The target is YidP, a bacterial transcriptional regulator of the helix-turn-helix type. The site addressed here is a patch of helices and adjoining loops where charged side chains lie next to hydrophobic ones, and the binder is a 123-residue nanobody.

Target sequence, which may cover only one domain: MIYKSIADRLRLRLNSADFAIGSPLPGEKKLAEEFGVARMTIRKAIDLLVDWGLVVRRHGSGTYVARKDVHHENQQSDRPGGSAAQAG

Starting nanobody: EVQLVESGGGLVQPGGSLRLSCAASGFTFSVYAMSWVRQAPGKGLEWIGRIAILGPTKYNPSLESLVTISRDNSKNTLYLQMNSLRAEDTATYYCARLSEDYHDDPIEDLGYWGQGTTVTVSS

In silico complex, binder last:
């Protein structure tokens, strides 16, 4: 699925020195242009990052880095309903 | 640190072709869109185009017929192919990467720049 690939690439980017916890992500329109995909595809990718606990959406304000040290794996517990992480 | 190093510039005759390269380091190249910009002597910056992370390109309409942007993520390299060159294409050519702070202007959004490579088109 293309939006999972986009989410994986964004995760790599968000773990870089360019982002700290609390940093805003680029807007969905700009990310769509950067990736060369439809905005809905970016929205789905960001939804995965939210599910993984890596970003949070703030209505009317954008999307922000919530955590940087989580690797995406089949046993990752940052998803809704399955949390070993007490998400800080 | 982000580093971008252009190469491949030089003297070329009118009607000729040239391929410029930009070697990238200090960041994960494959997860950023990349752009080319040029500046003719004594002129302002002119945006050439951008290649998206997944491959689609977008060009300045005035240059679209003359240029092709490509990338090779395995080599961390961005390319600019230029054809049918004319004297007005004489410029310093820069590769650039977006900053994370966007401004809805294809040049103002660029936060990381190479030093440029000079192309001279002359008879």

Residues are numbered sequentially along each chain, not by an antibody scheme. All structures and outcomes are computed rather than measured, with each effect drawn from a comparison of predicted interfaces.

In the starting model, the binder's CDR1 loop lies against target R9, R13, D18 and E34. CDR2 covers target F35 and hydrogen-bonds to the backbone there, while CDR3 forms salt bridges with target R13, D18 and K30. Each mutant is built on and compared with the current lead, the best design so far, which is initially the starting nanobody.

The A33N form of the binder is predicted to grip the target less tightly. A33, in CDR1, rests its methyl group against target E34, and with asparagine there the binder has no reliably modelled position. The larger, polar side chain may not fit the available space.

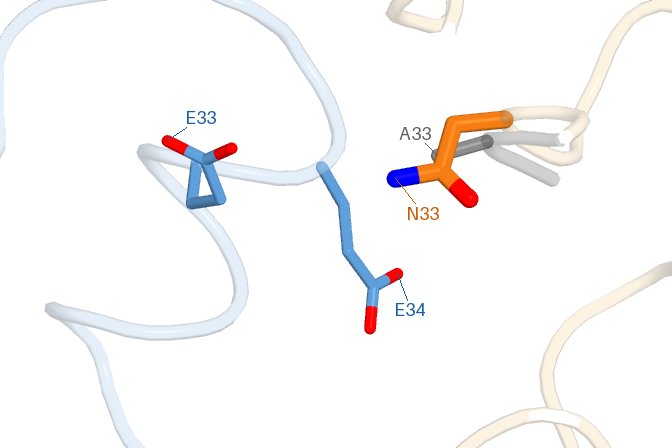
A33N beside target E33 and E34, with the old side chain in gray, the new one in orange and target residues in blue. The close-ups each come from a single predicted structure, whose polar contacts are dashed; only those that persist from model to model count as bonds in the text.

Grafting A33H+L54M+R97Y onto the current lead greatly loosens its predicted grip. In the lead, A33 touches target E34, L54 of CDR2 sits against target I2, I6 and F35, and R97 of CDR3 pairs with target D18. The mutant cannot be placed with confidence. Tyrosine cannot keep the salt bridge and histidine may crowd position 33, but the individual effects are not separable.

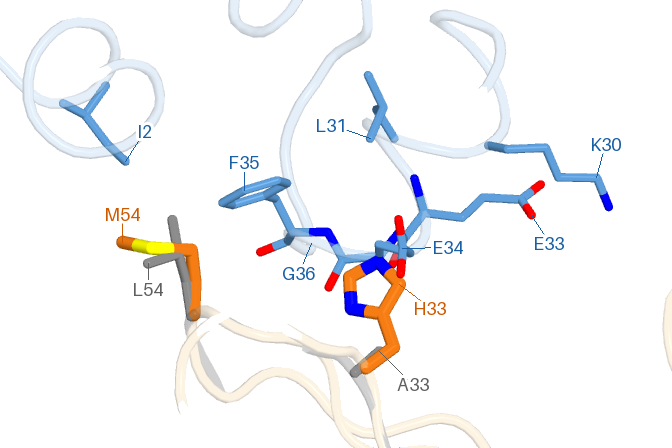
L54M and A33H laid onto the lead's pose, with target I2, K30, L31 and E33 to G36.

After Y32E+A33H+I53H, the computed affinity is much lower. Y32 of CDR1 normally leans on target R13 and hydrogen-bonds to target D18, while I53 of CDR2 fits against target R9, E34 and F35. No dependable complex emerges. An acid near target D18, extra bulk at 33 and a polar ring at 53 could each contribute.

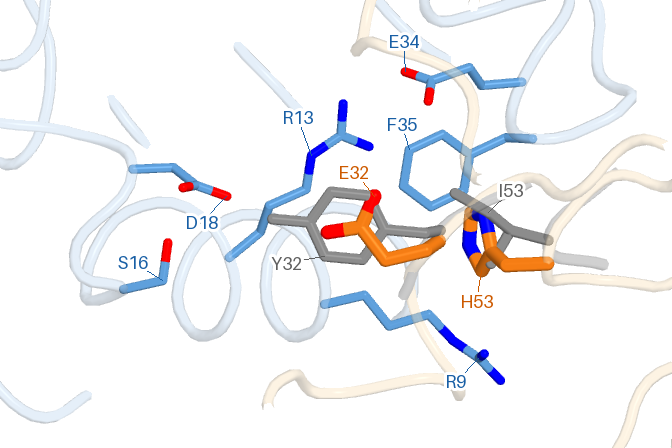
I53H and Y32E superposed on the lead's pose, near target R9, R13, D18, E34 and F35.

With R50E in place, predicted binding stays about level, and the lead is kept. This CDR2 position only grazes target E33, whether it holds arginine or glutamate. Tolerance of a charge reversal suggests that it contributes little to the interface.

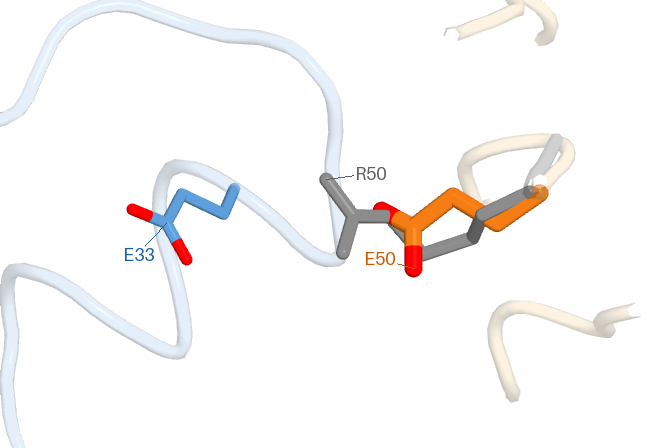
R50E next to target E33.

In the modelled comparison of A33N+E100W with the current lead, the advantage goes to the lead. E100, in CDR3, forms a salt bridge with target R13 and lies against target D18 and F19. Tryptophan cannot supply that charge, and the mutant's placement is uncertain. Because A33N is unfavorable alone, the result says little about E100W itself.

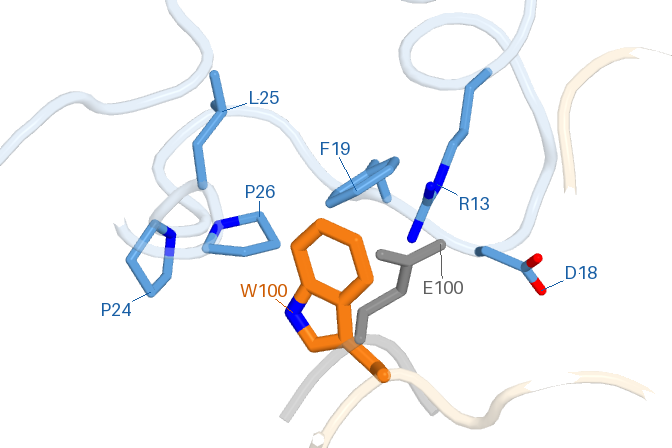
E100W among target R13, D18, F19 and P24 to P26.

The Y32A+I53V+Y102E mutant is expected to bind more weakly than the current lead. Its bound arrangement is unresolved, so any explanation rests on the old contacts. Alanine lacks the ring and hydroxyl that meet target R13 and D18, valine offers less surface near target F35, and glutamate replaces a CDR3 ring lying against target K30.

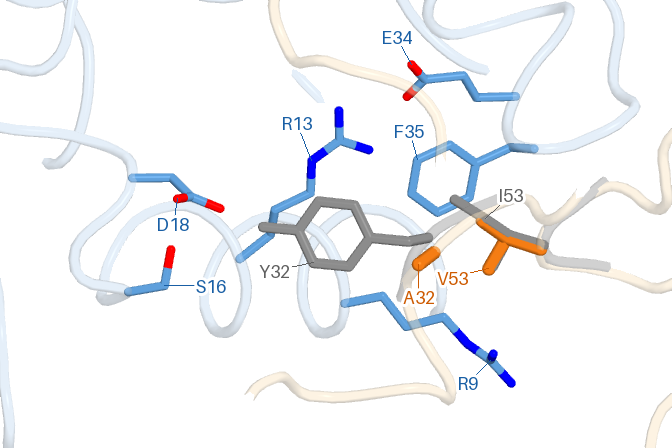
I53V and Y32A with target R9, R13, D18, E34 and F35.

The A33R form is predicted to hold the target far less tightly. Arginine could in principle pair with target E34, which the alanine touches, yet no trustworthy pose results. Taken with the asparagine and histidine mutants, this suggests that small size matters more here than complementary charge.

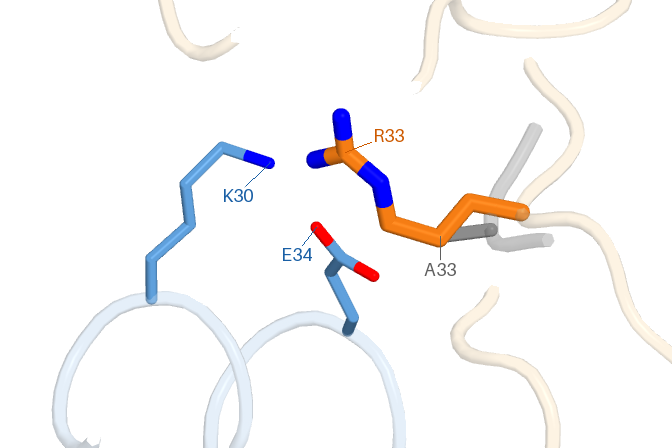
A33R near target K30 and E34.

Adding V31E+I53F to the current lead sharply weakens its modelled grip. V31, in CDR1, nestles against target R9 and R13, and I53 also meets target R9 while bonding to the backbone of target E34. The mutant settles into no clear position. Both aliphatic side chains may provide a fit that an acid and an aromatic ring cannot, although neither swap is isolated.

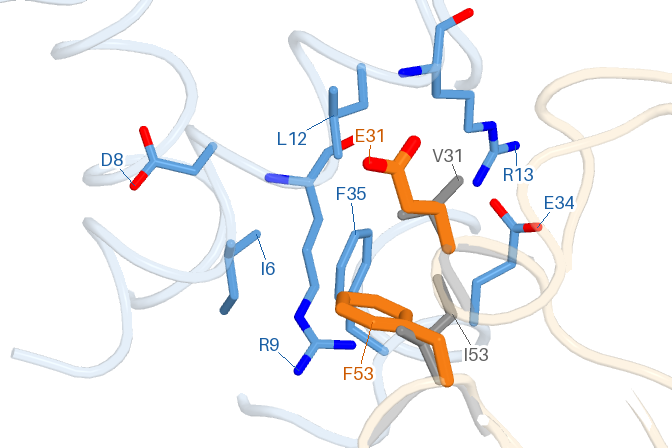
I53F and V31E laid onto the lead's pose, with target I6, R9, L12, R13, E34 and F35.

After D101G+Y102R, the predicted affinity is higher, and this mutant becomes the current lead. In CDR3, D101 has no lasting contact with the target, whereas G101 makes a backbone hydrogen bond to target K30. Y102 lies against that lysine, but R102 only brushes it. Glycine may let the loop turn its backbone toward the lysine, though the gain belongs to the pair of swaps.

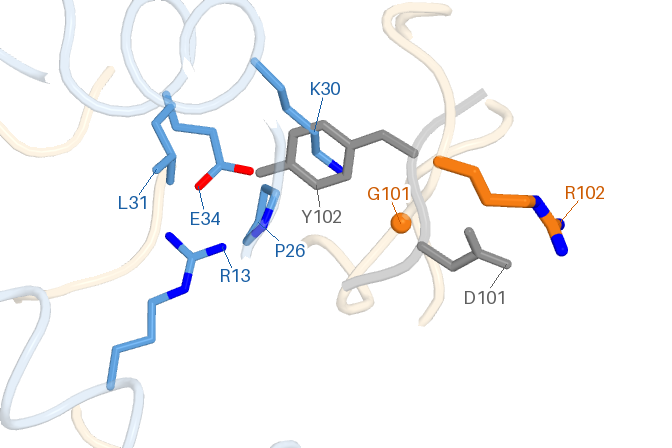
Y102R and D101G with target R13, P26, K30, L31 and E34.

With V31Q in place, computed binding falls. In the current lead, V31 is tucked against target R9, L12 and R13, and the glutamine mutant cannot be positioned reliably. The leucine and the hydrocarbon stems of the arginines probably suit a compact, nonpolar partner better than a long, polar one.

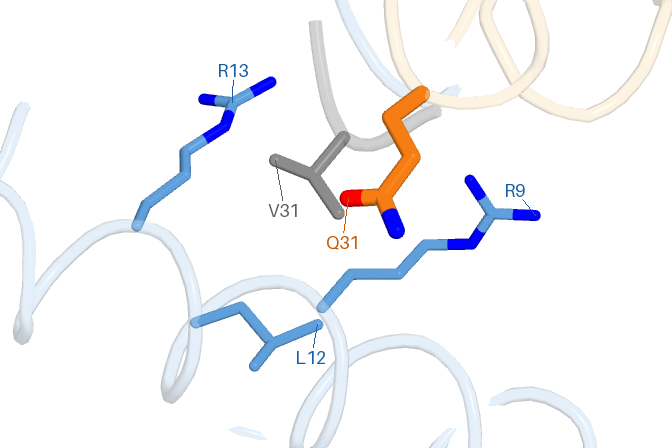
V31Q beside target R9, L12 and R13.

Setting L98P against the current lead gives the predicted advantage to the mutant, which becomes the new lead. Proline at this CDR3 position rests on target E34, as leucine does. Binder D109 now presses against target K30, while also approaching the like charge of target E34. Binder S30 loses its backbone hydrogen bond to target R9, and binder V31 and L54 lose contact with target L12 and R9, respectively. These mixed changes do not explain the gain; proline may stiffen the loop in a useful shape.

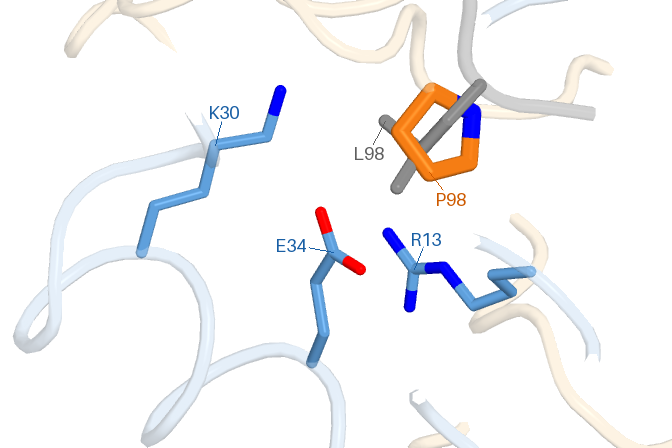
L98P with target R13, K30 and E34.

The R50S+L54Q mutant is expected to show much weaker binding than the current lead. Serine gives up the marginal contact with target E33. Q54 keeps the backbone hydrogen bond to target F35, but trades leucine's packing against target I2, I6 and F35 for a hydrogen bond to target R9 and contact with target V37. Binder A52 also loses touch with target F35. Given the earlier tolerance at position 50, lost hydrophobic packing is the likelier cause, though L54Q is not tested alone.

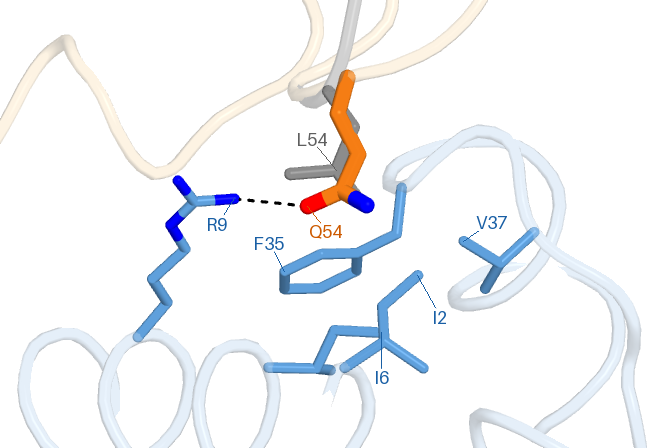
L54Q among target I2, I6, R9, F35 and V37.

The R50K+Y112N form grips the target less tightly in the prediction. Lysine, like arginine, only skims target E33. At the end of CDR3, Y112 hydrogen-bonds to target D18, whereas N112 makes no persistent contact. Asparagine is plausibly too short to reach the aspartate, but a contribution from R50K cannot be excluded.

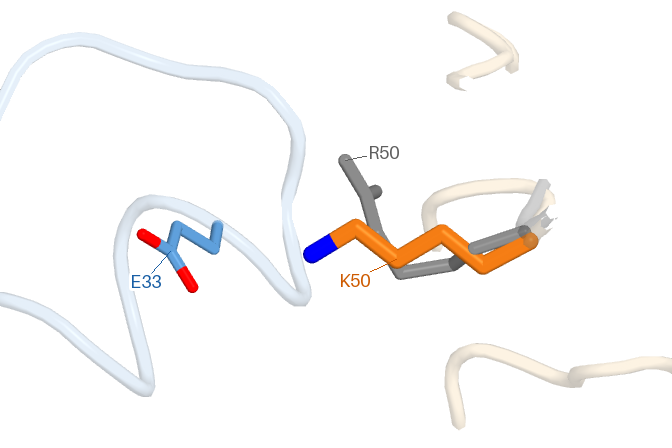
R50K next to target E33.

Grafting A52L+S99G+G101Y onto the current lead improves its predicted grip, and all three swaps are carried forward. In CDR2, A52 touches only target F35, while L52 reaches target E34 as well. G99 retains serine's backbone hydrogen bond to target K30, whereas Y101 loses glycine's and scarcely meets that lysine.

Nearby, binder I53 gains a backbone hydrogen bond to target R9, and binder L54 gains contact with that arginine but loses its backbone bond to target F35. Binder E100 shifts its packing from target D18 to P26, and binder D109 no longer packs against target K30. Fuller coverage by L52 is a reasonable explanation, but no mutant separates it from the CDR3 swaps.

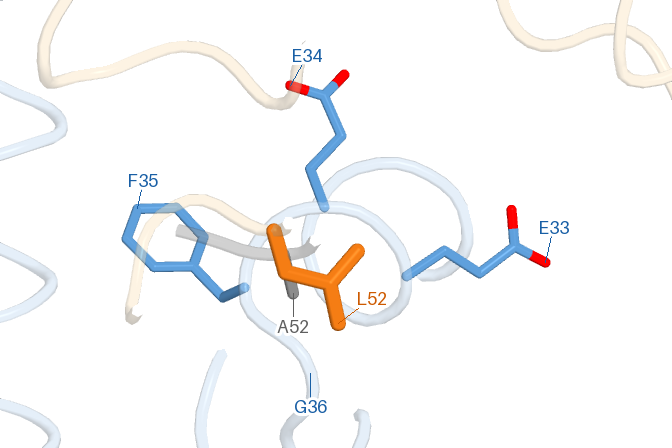
A52L with target E33, E34, F35 and G36.

After Y32D, the modelled affinity is much lower. The tyrosine lies along target R13 and hydrogen-bonds to target D18, and without it no convincing complex is found. Aspartate removes the ring and may bring a negative charge near target D18. The earlier mutants carrying glutamate or alanine here are also consistent with a need for tyrosine's shape and reach.

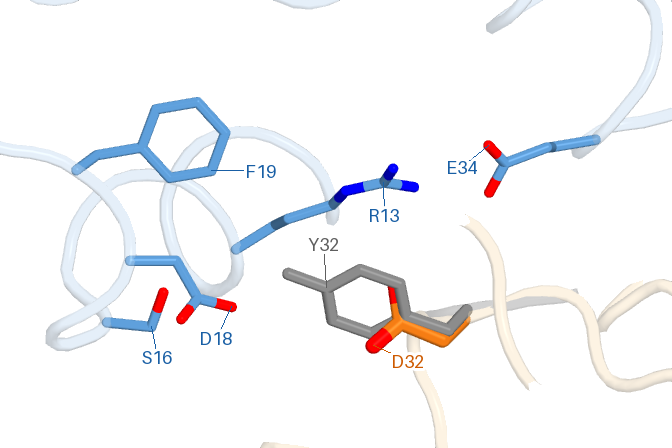
Y32D superposed on the lead's pose, with target R13, S16, D18, F19 and E34.

With V31W in place, predicted binding falls steeply. V31 in this lead contacts target R9, L12 and R13 and makes a backbone hydrogen bond to the last of these. The mutant has no well-defined placement. Tryptophan is hydrophobic but probably too bulky, in keeping with the results for the other larger side chains tried here, glutamine and glutamate.

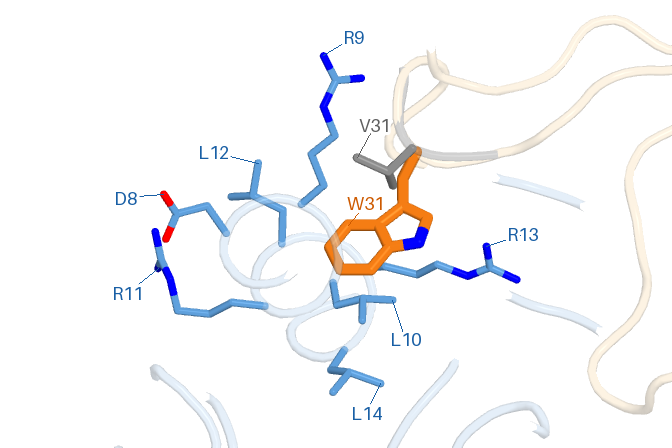
V31W laid onto the lead's pose, beside target D8 to L14.

Between E100S and the current lead, the computed advantage lies with the lead. Glutamate forms a salt bridge with target R13 and rests against target F19 and P26, whereas serine makes only glancing contact with target P26 and K30. Binder I53 also loses its hydrogen bond and packing with target R9. The glutamate's contacts appear to outweigh any repulsion from nearby target D18.

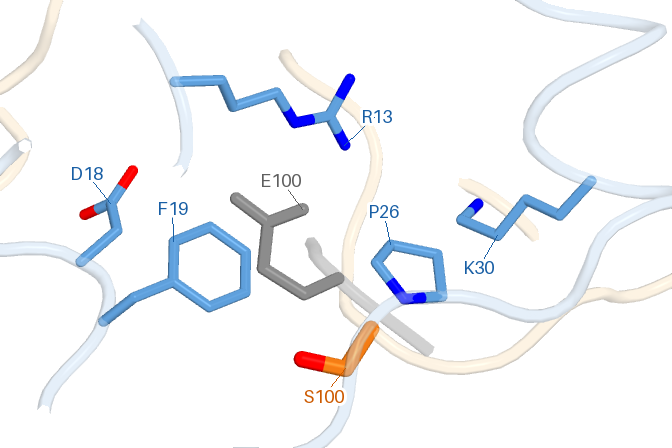
E100S with target R13, D18, F19, P26 and K30.

The best design overall is the starting nanobody with A52L+L98P+S99G+D101Y+Y102R. It is predicted to bind far better than the start, and its interface is modelled with confidence. In this complex, binder R102 forms a salt bridge with target E33 and lies against target K29 and K30, despite their positive charge.

Final sequence: EVQLVESGGGLVQPGGSLRLSCAASGFTFSVYAMSWVRQAPGKGLEWIGRILILGPTKYNPSLESLVTISRDNSKNTLYLQMNSLRAEDTATYYCARPGEYRHDDPIEDLGYWGQGTTVTVSS

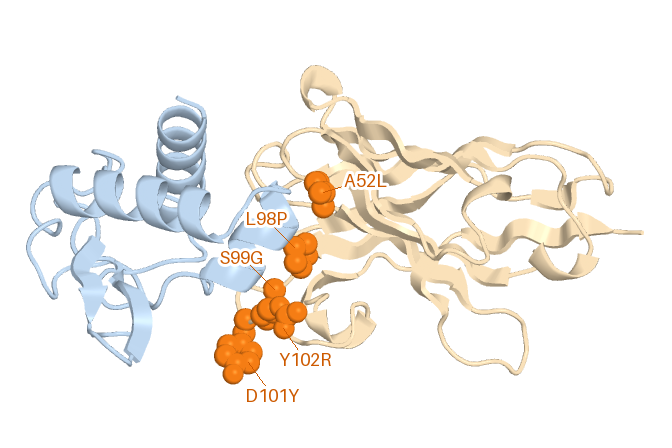
The whole final complex, with the target in pale blue, the binder in pale orange and side chains that differ from the start as orange spheres.

Against this target, the predictions favor a closely fitting CDR1: a compact, nonpolar residue at 31 against target R9, L12 and R13, a tyrosine at 32 spanning target R13 and D18, and an alanine at 33 against target E34. In CDR2 they favor aliphatic side chains at 52, 53 and 54 around target F35, while position 50 appears to matter little. In CDR3, the preferred design pairs binder R97, E100, R102 and D109 with target D18, R13, E33 and K30, respectively, although only E100 is tested by a single swap. Proline is favored at 98, and each improved lead offers a CDR3 backbone hydrogen bond to target K30.

The predictions argue against larger side chains at binder positions 31 and 33, even with a complementary charge, and against replacing Y32 with an acid or shortening E100 to serine. On the weaker evidence of combined swaps, they also disfavor polar residues at 53 and 54 and the loss of binder R97 or Y112.